# Nanobody substitutions against a Vibrio alpha-carbonic anhydrase

The target was an alpha-carbonic anhydrase domain-containing protein from Vibrio.

Target sequence: MKFFIALTIAVCSFATHASQQTTLDPQTLIRVASGWSGEGMYLFTHEGHKYPGCNQSKFVIKKHHPLFSELVSMSLSAYHAKSKVALRVDGCEGNPNYSVNVVALDLVD

Starting nanobody, numbered sequentially along the chain: EVQLVESGGGLVQAGGSLRLSCAASGFTVSTSFMGWYRQAPGKQRVVVASITSSDSIYYPDSVKGRFTISRDNAKNTVYLQMNSLKPEDTAVYYCAKISLEPKGLDHWGQGTQVTVSS

This is the structural model for those sequences.
């Protein structure tokens, strides 16, 4: 007589979080800041952005972004010219206070 | 301790006016980046007015000409005068101190409901 043991496997649903890049409407930089910590360069606008999971509405370009020097240069040019920038954002950076991560920047004026 | 207390919200008919107040304590309003933000149900919180420590003021196009941010330094208070109100202005309105320090925290009030009926 063979006993079949039914193993009930509890399936835990793991939500995979896909990276969701969002391009923001053009904004004017009102402040830029570097050297406060090792994570990158900070950008500030009147609008900011409330990104899910970030507890800060200011932006950061990560130091290790492949185009960090280019994004910094474009940011400085836009800041002094008062040109608008379209920021593409993806996620949060920093510890313990997470700012909105900038992955691309276009000068749009 | 930083505190921001909004008041002045309520129910108003379209075309009417409201004045929101934000009493601040634990910091000086005149040397801070202050803003008014709103959040409608199911939408993200967005800026409707901001003022810098150097008195530079911003309004998005949706409220420009209808809303006015101001401050009274003697009362350490920020105001939002809302005129020509529309049903689309219905939201919870928040006063905020936005830190311009890379590691600094933003501070938010509890919010005040504004409801504009047609």
């Amino acid at each position: 007589m063979k006993f079949f043991i039914a193993l009930t496997i509890a399936v835990c649903s793991f939500a995979t979080h896909a990276s969701q890049q969002t391009t923001l409407d053009p904004q004017t930089l009102i402040r830029v800041a570097s050297g406060w910590s090792g994570e990158g360069m900070y950008l500030f606008t009147h609008e900011g952005h409330k990104y899910p999971g970030c507890n800060q509405s200011k932006f950061v370009i990560k130091k290790h972004h492949p185009l960090f020097s280019e994004l910094v240069s474009m940011s400085l040019s836009a800041y002094h010219a008062k040109s608008k920038v379209a920021l593409r954002v993806d996620g949060c950076e920093g510890n313990p206070n997470y700012s909105v991560n900038v992955v691309a920047l276009d000068l749009v004026d | 301790e930083v505190q921001l207390v909004e008041s002045g919200g309520g129910l108003v008919q379209a075309g009417g006016s409201l004045r929101l107040s934000c009493a601040a304590s634990g910091f000086t309003v005149s040397t801070s980046f202050m803003g008014w933000y709103r959040q409608a149900p199911g939408k993200q919180r967005v800026v409707v007015a901001s003022i810098t420590s150097s008195d530079s003021i911003y309004y998005p196009d949706s409220v420009k000409g209808r809303f006015t941010i101001s401050r009274d330094n003697a009362k350490n208070t920020v105001y939002l005068q809302m005129n020509s109100l529309k049903p689309e202005d219905t939201a919870v309105y928040y006063c905020a101190k936005i830190s311009l320090e890379p590691k600094g925290l933003d501070h938010w009030g509890q919010g005040t409901q504004v409801t504009v009926s047609s």

All structures and changes in binding described here were predicted by computation, and none was measured.

## CDR2 and CDR3 at target His46 and Trp36

The Y58L substitution in the binder's CDR2 reduced predicted binding relative to the starting design. Tyr58 had rested against target His46 and Glu47, and with leucine the model could not place the binder with confidence. A shorter, branched side chain may have been a poor replacement for the flat ring. The starting design remained the incumbent.

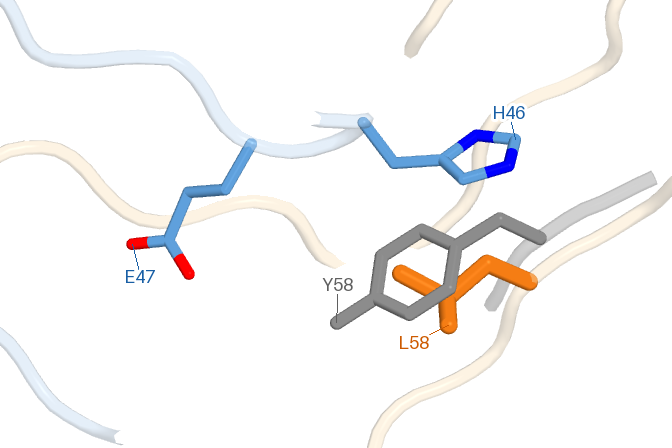
Y58L beside target His46 and Glu47, with the old side chain in gray, the new one in orange and target residues in blue. Dashes in these pictures mark polar contacts in a single prediction; the text goes by what most predictions agree on, which may be fewer bonds.

E101Q, in CDR3, left predicted binding essentially unchanged and was not kept. Glutamine lay against target Trp36 just as glutamate had, which suggested that this contact did not need a negative charge.

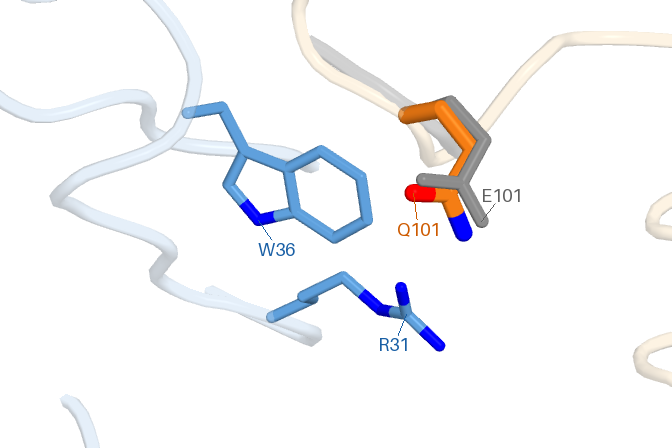
E101Q with target Arg31 and Trp36.

## CDR1 at target Ile30 and Phe44

With F33W in CDR1, the nanobody was more likely to bind, by the model. Phe33 had contacted target Ile30 and His46, whereas tryptophan covered Ile30, Phe44 and Thr45. Elsewhere, binder Ser50 settled against target His46, and framework Gln44 met target Lys50 and hydrogen-bonded to its backbone, while binder Leu100 lost contact with target Phe44. The larger indole ring probably filled this partly hydrophobic patch more completely. This variant became the incumbent.

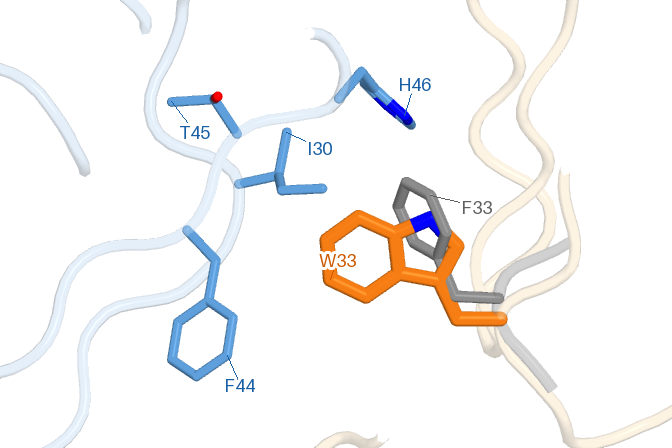
F33W among target Ile30, Phe44, Thr45 and His46.

W33Y, at the same position, was predicted to weaken binding greatly. Tryptophan had spanned target Ile30, Phe44 and Thr45, but the tyrosine variant gave no reliable bound structure. An aromatic ring alone was apparently not enough, perhaps because tyrosine offered less surface and brought a hydroxyl toward nonpolar neighbors. Trp33 was retained.

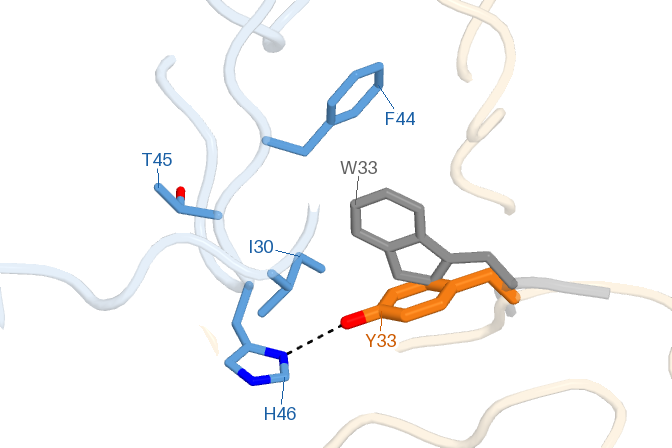
W33Y with target Ile30, Phe44, Thr45 and His46.

## The CDR3 loop

Predicted binding stayed about level with K103S in CDR3. In the incumbent, Lys103 made a hydrogen bond to target Ser37 and a salt bridge to Glu39, while serine only grazed target Lys58 and Asn97. The lysine's polar contacts seemed to bring little net benefit, as can happen when water competes for the same groups. The substitution was not adopted.

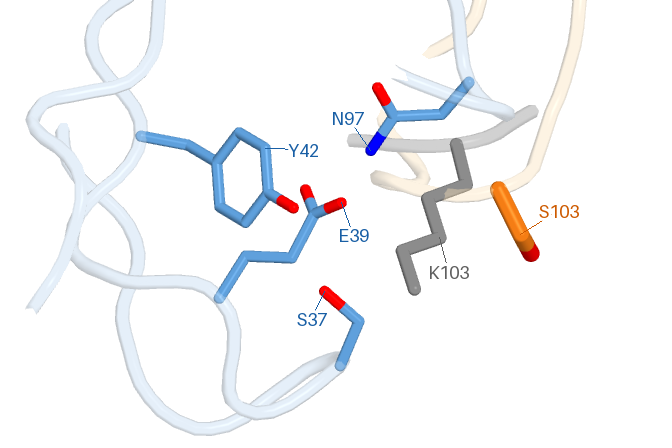
K103S near target Ser37, Glu39, Tyr42 and Asn97.

The E101Y variant was about as likely to bind as the incumbent, by the model, and was set aside. Glu101 had touched target Trp36 and bonded through its backbone to Lys58. Tyrosine kept the Trp36 contact without that hydrogen bond, so placing a ring next to the target's tryptophan offered no evident advantage.

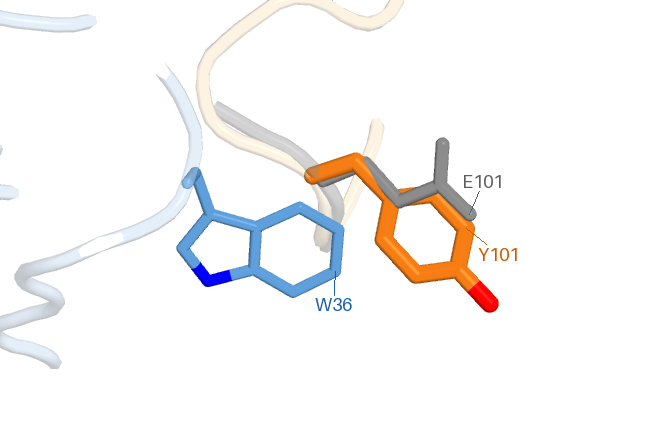
E101Y next to target Trp36.

S99D, also in CDR3, made no appreciable difference to predicted binding. Binder Ser99 had only brushed target Phe44 and Lys58. Aspartate formed a backbone hydrogen bond to that lysine, and the backbone of binder Pro102 gained one to the target's own Ser99. The cost of drawing a carboxylate away from water may have offset these additions. The incumbent stood.

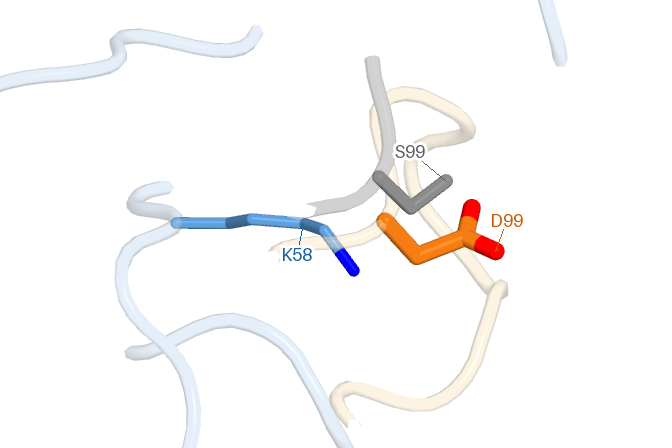
S99D alongside target Lys58.

Replacing the loop's proline, in P102L, was predicted neither to strengthen nor to weaken binding. Pro102 had sat against target Trp36 and Tyr42. Leucine kept Tyr42 and added a backbone hydrogen bond to target Asn97, but both it and binder Glu101 lost contact with Trp36. The gains and losses may have balanced, and proline stayed.

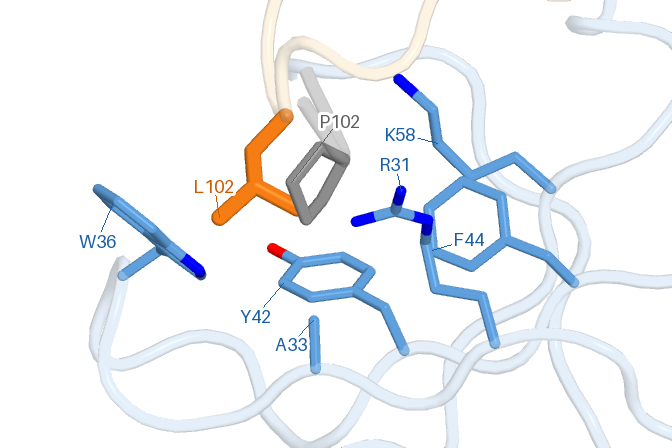
P102L amid target Arg31, Ala33, Trp36, Tyr42, Phe44 and Lys58.

With K103R, predicted binding was effectively unchanged. Arginine preserved the salt bridge to target Glu39 and leaned on Ser37 instead of hydrogen-bonding to it. Backbone hydrogen bonds also appeared from binder Arg45, Ser99 and Pro102 to target Gln56, Lys58 and Ser99, respectively, without any apparent benefit. Since serine, lysine and arginine all fared alike, position 103 looked tolerant, and Lys103 was left in place.

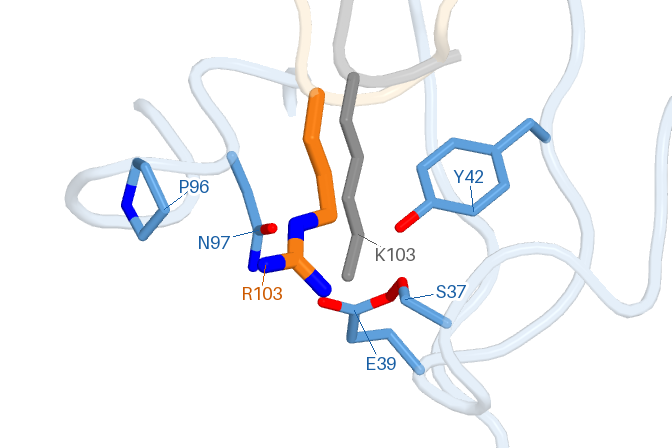
K103R with target Ser37, Glu39, Tyr42, Pro96 and Asn97.

## Side chains across CDR1, CDR2 and CDR3

W33L in CDR1 made the nanobody less likely to bind, by the model. Where tryptophan had covered target Ile30, Phe44 and Thr45, leucine made only glancing contact with Ile30 and His46. Binder Leu100 regained its contact with target Phe44, but this apparently could not make up for the missing indole. The incumbent kept Trp33.

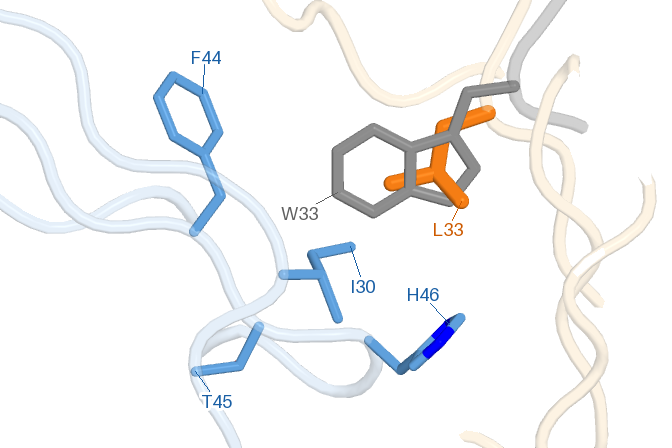
W33L beside target Ile30, Phe44, Thr45 and His46.

The D106H substitution, near the end of CDR3, sharply reduced predicted binding and was discarded. Asp106 had formed a salt bridge with target Lys58, and with histidine no dependable binding arrangement emerged. Loss of the negative charge was a plausible cause, although the added bulk of the ring could also have mattered.

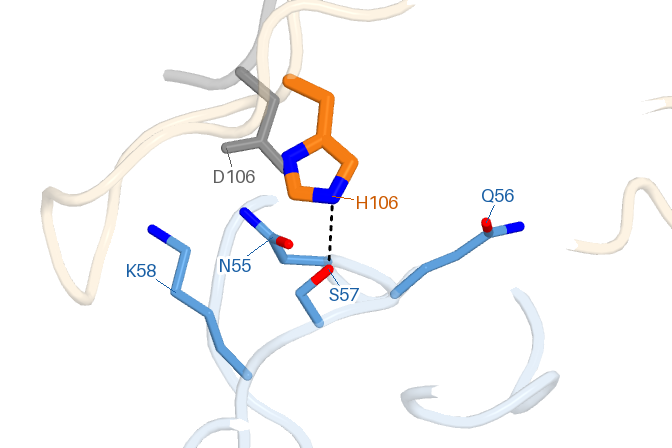
D106H near target Asn55, Gln56, Ser57 and Lys58.

In CDR2, Y58R was predicted to weaken binding severely. The incumbent's Tyr58 lay against target His46 and Glu47 and hydrogen-bonded to the glutamate. Arginine could in principle pair with that acid, yet the model reached no trustworthy complex. Taken with the leucine variant, this suggested that the site depended on tyrosine's shape and possibly its hydroxyl, so Tyr58 stayed.

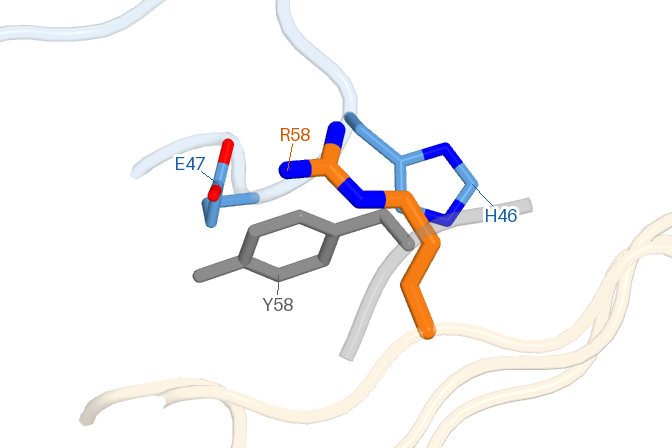
Y58R with target His46 and Glu47.

L105S in CDR3 left predicted binding much as it was. Leucine had only skimmed target Asn97, and serine was similarly peripheral to target Asn55 and Pro96. There was probably little hydrophobic contact to lose here. The variant was not carried forward.

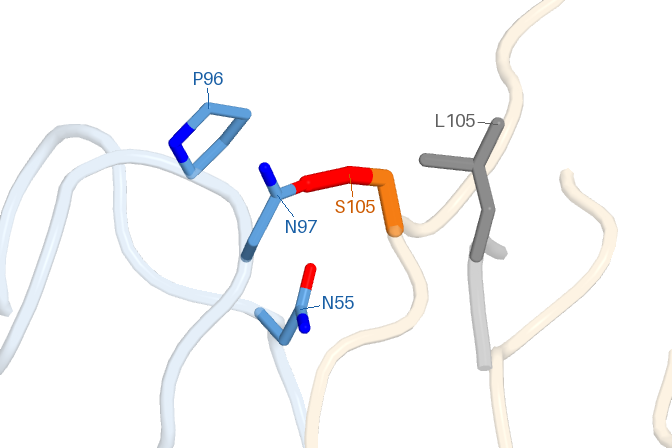
L105S near target Asn55, Pro96 and Asn97.

## CDR2 and CDR1 around target Ile30

The T52Y substitution in CDR2 greatly improved predicted binding. Thr52 had scarcely reached target Ile30 and His46, whereas tyrosine packed against Ile30 and Arg31. Backbone hydrogen bonds also formed from binder Arg45, Ser56 and Ser99 to target Gln56, His46 and Lys58, respectively. The ring probably filled space that threonine had left open, offering a broad face to the isoleucine and the long arginine side chain. The Arg45 and Ser99 bonds had also appeared with K103R, so they were unlikely to explain the gain alone. This variant, carrying Trp33 and Tyr52, became the incumbent.

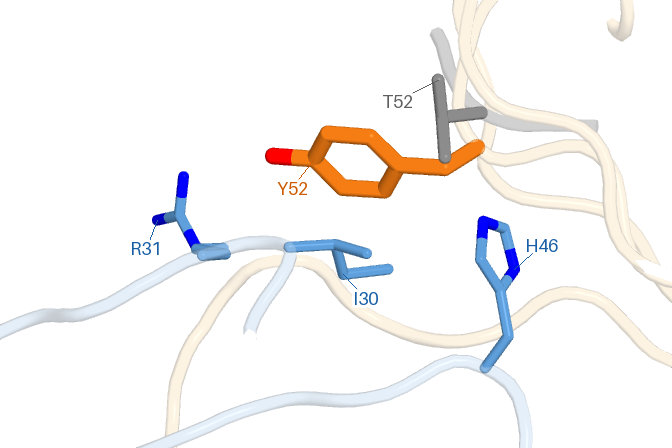
T52Y with target Ile30, Arg31 and His46.

On that background, W33R left the nanobody far less likely to bind, by the model. Trp33 had been in contact with target Ile30, Phe44, Thr45 and Ser57, and the arginine variant could not be positioned with any certainty. A flexible, charged side chain was presumably ill suited to the nonpolar part of this patch. The substitution was rejected.

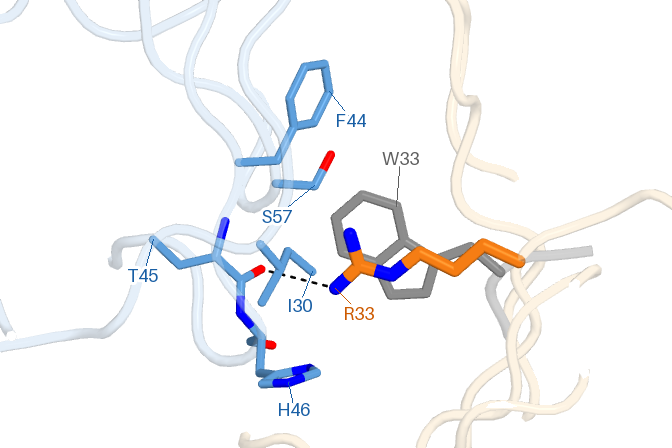
W33R among target Ile30, Phe44, Thr45, His46 and Ser57.

## CDR3 along target Arg31, Trp36 and Asn55 to Lys58

Predicted binding held steady with E101S in CDR3. Serine reproduced both glutamate's contact with target Trp36 and its backbone hydrogen bond to Lys58. As with glutamine and tyrosine, the identity of this side chain seemed to matter little, and Glu101 remained.

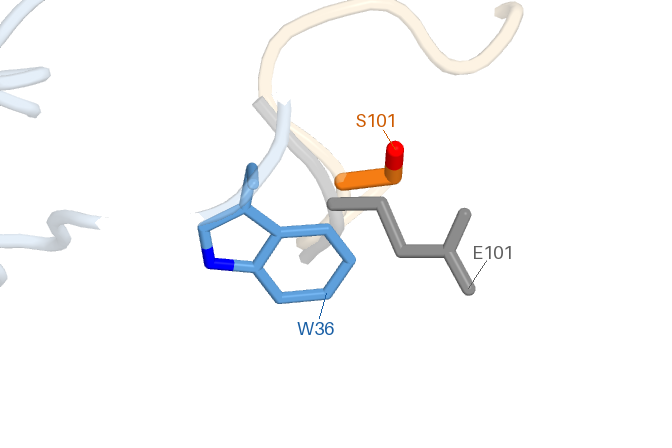
E101S beside target Trp36.

L100G, which removed the neighboring side chain, was predicted to strengthen binding. Glycine gave up leucine's packing against target Arg31 but kept the backbone hydrogen bond to it. The backbone of binder Pro102 gained a hydrogen bond to target Lys58, and those of Gly104 and Asp106 bonded to target Asn55. In exchange, the backbone bonds from binder Arg45 to target Gln56 and from binder Ser99 to target Lys58 disappeared, as did the contact of binder Glu101 with target Trp36. Glycine's conformational freedom may have let the loop settle more favorably along the target. This variant became the incumbent.

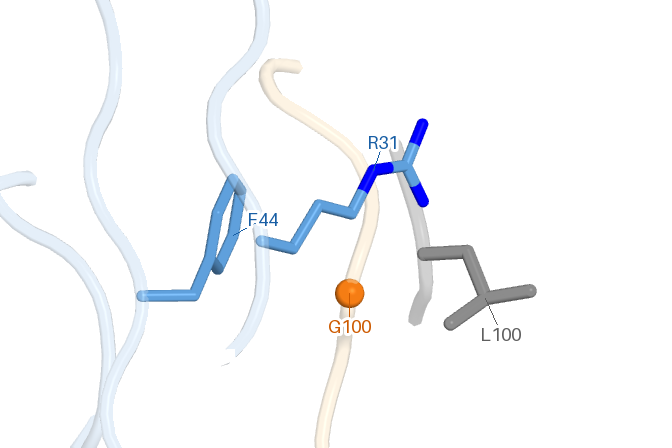
L100G with target Arg31 and Phe44.

With D106F, predicted binding was greatly reduced. Asp106 had rested on target Asn55, bonded to it through its own backbone, and hydrogen-bonded to the backbone of target Gln56. Phenylalanine touched target Asn55 and Ser57 but made neither bond. Framework Tyr37 also lost contact with target Gln56, and binder Gly104 lost its backbone bond to target Lys58. A bulky nonpolar ring probably disrupted this polar network, and Asp106 was kept.

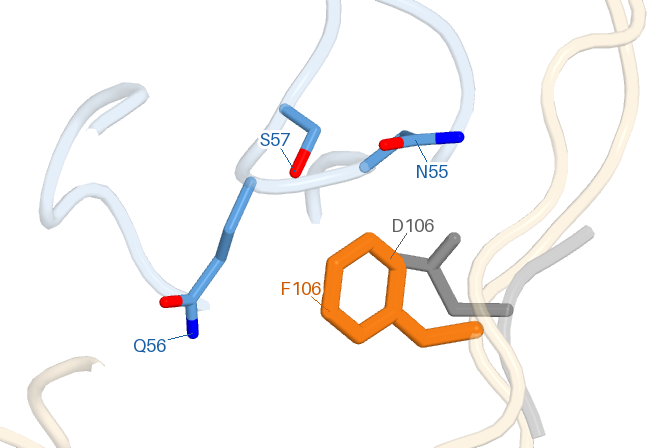
D106F near target Asn55, Gln56 and Ser57.

## The whole interface

The best design overall combined F33W, T52Y and L100G. By the model, it was far more likely to bind than the starting nanobody, and its interface was predicted with confidence.

Final sequence: EVQLVESGGGLVQAGGSLRLSCAASGFTVSTSWMGWYRQAPGKQRVVVASIYSSDSIYYPDSVKGRFTISRDNAKNTVYLQMNSLKPEDTAVYYCAKISGEPKGLDHWGQGTQVTVSS

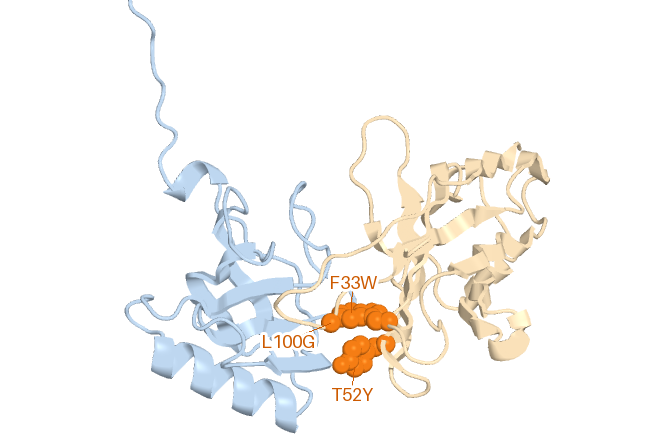
The final complex, with the target in pale blue, the binder in pale orange and the side chains that differ from the start as orange spheres.

The predictions favored large aromatic side chains in CDR1 and CDR2. Binder Trp33 covered target Ile30, Phe44, Thr45 and Ser57, binder Tyr52 met target Ile30 and Arg31, and binder Tyr58 lay on target His46 and Glu47. Around them, binder Ser50 and Ser56 hydrogen-bonded to target His46, framework Tyr37 and Trp108 contacted target Gln56, and framework Gln44 engaged target Lys50, though these supporting positions were never varied.

In CDR3, the model favored glycine at position 100 and the small, acidic aspartate at 106, within a loop whose backbone bonded to target Arg31, Asn55 and Lys58. Binder positions 99, 101, 102, 103 and 105 tolerated the substitutions tried but gained nothing from them, even when new hydrogen bonds appeared.

The changes to avoid, according to the predictions, were a smaller or charged side chain in place of binder Trp33, leucine or arginine in place of Tyr58, and a bulky ring in place of Asp106.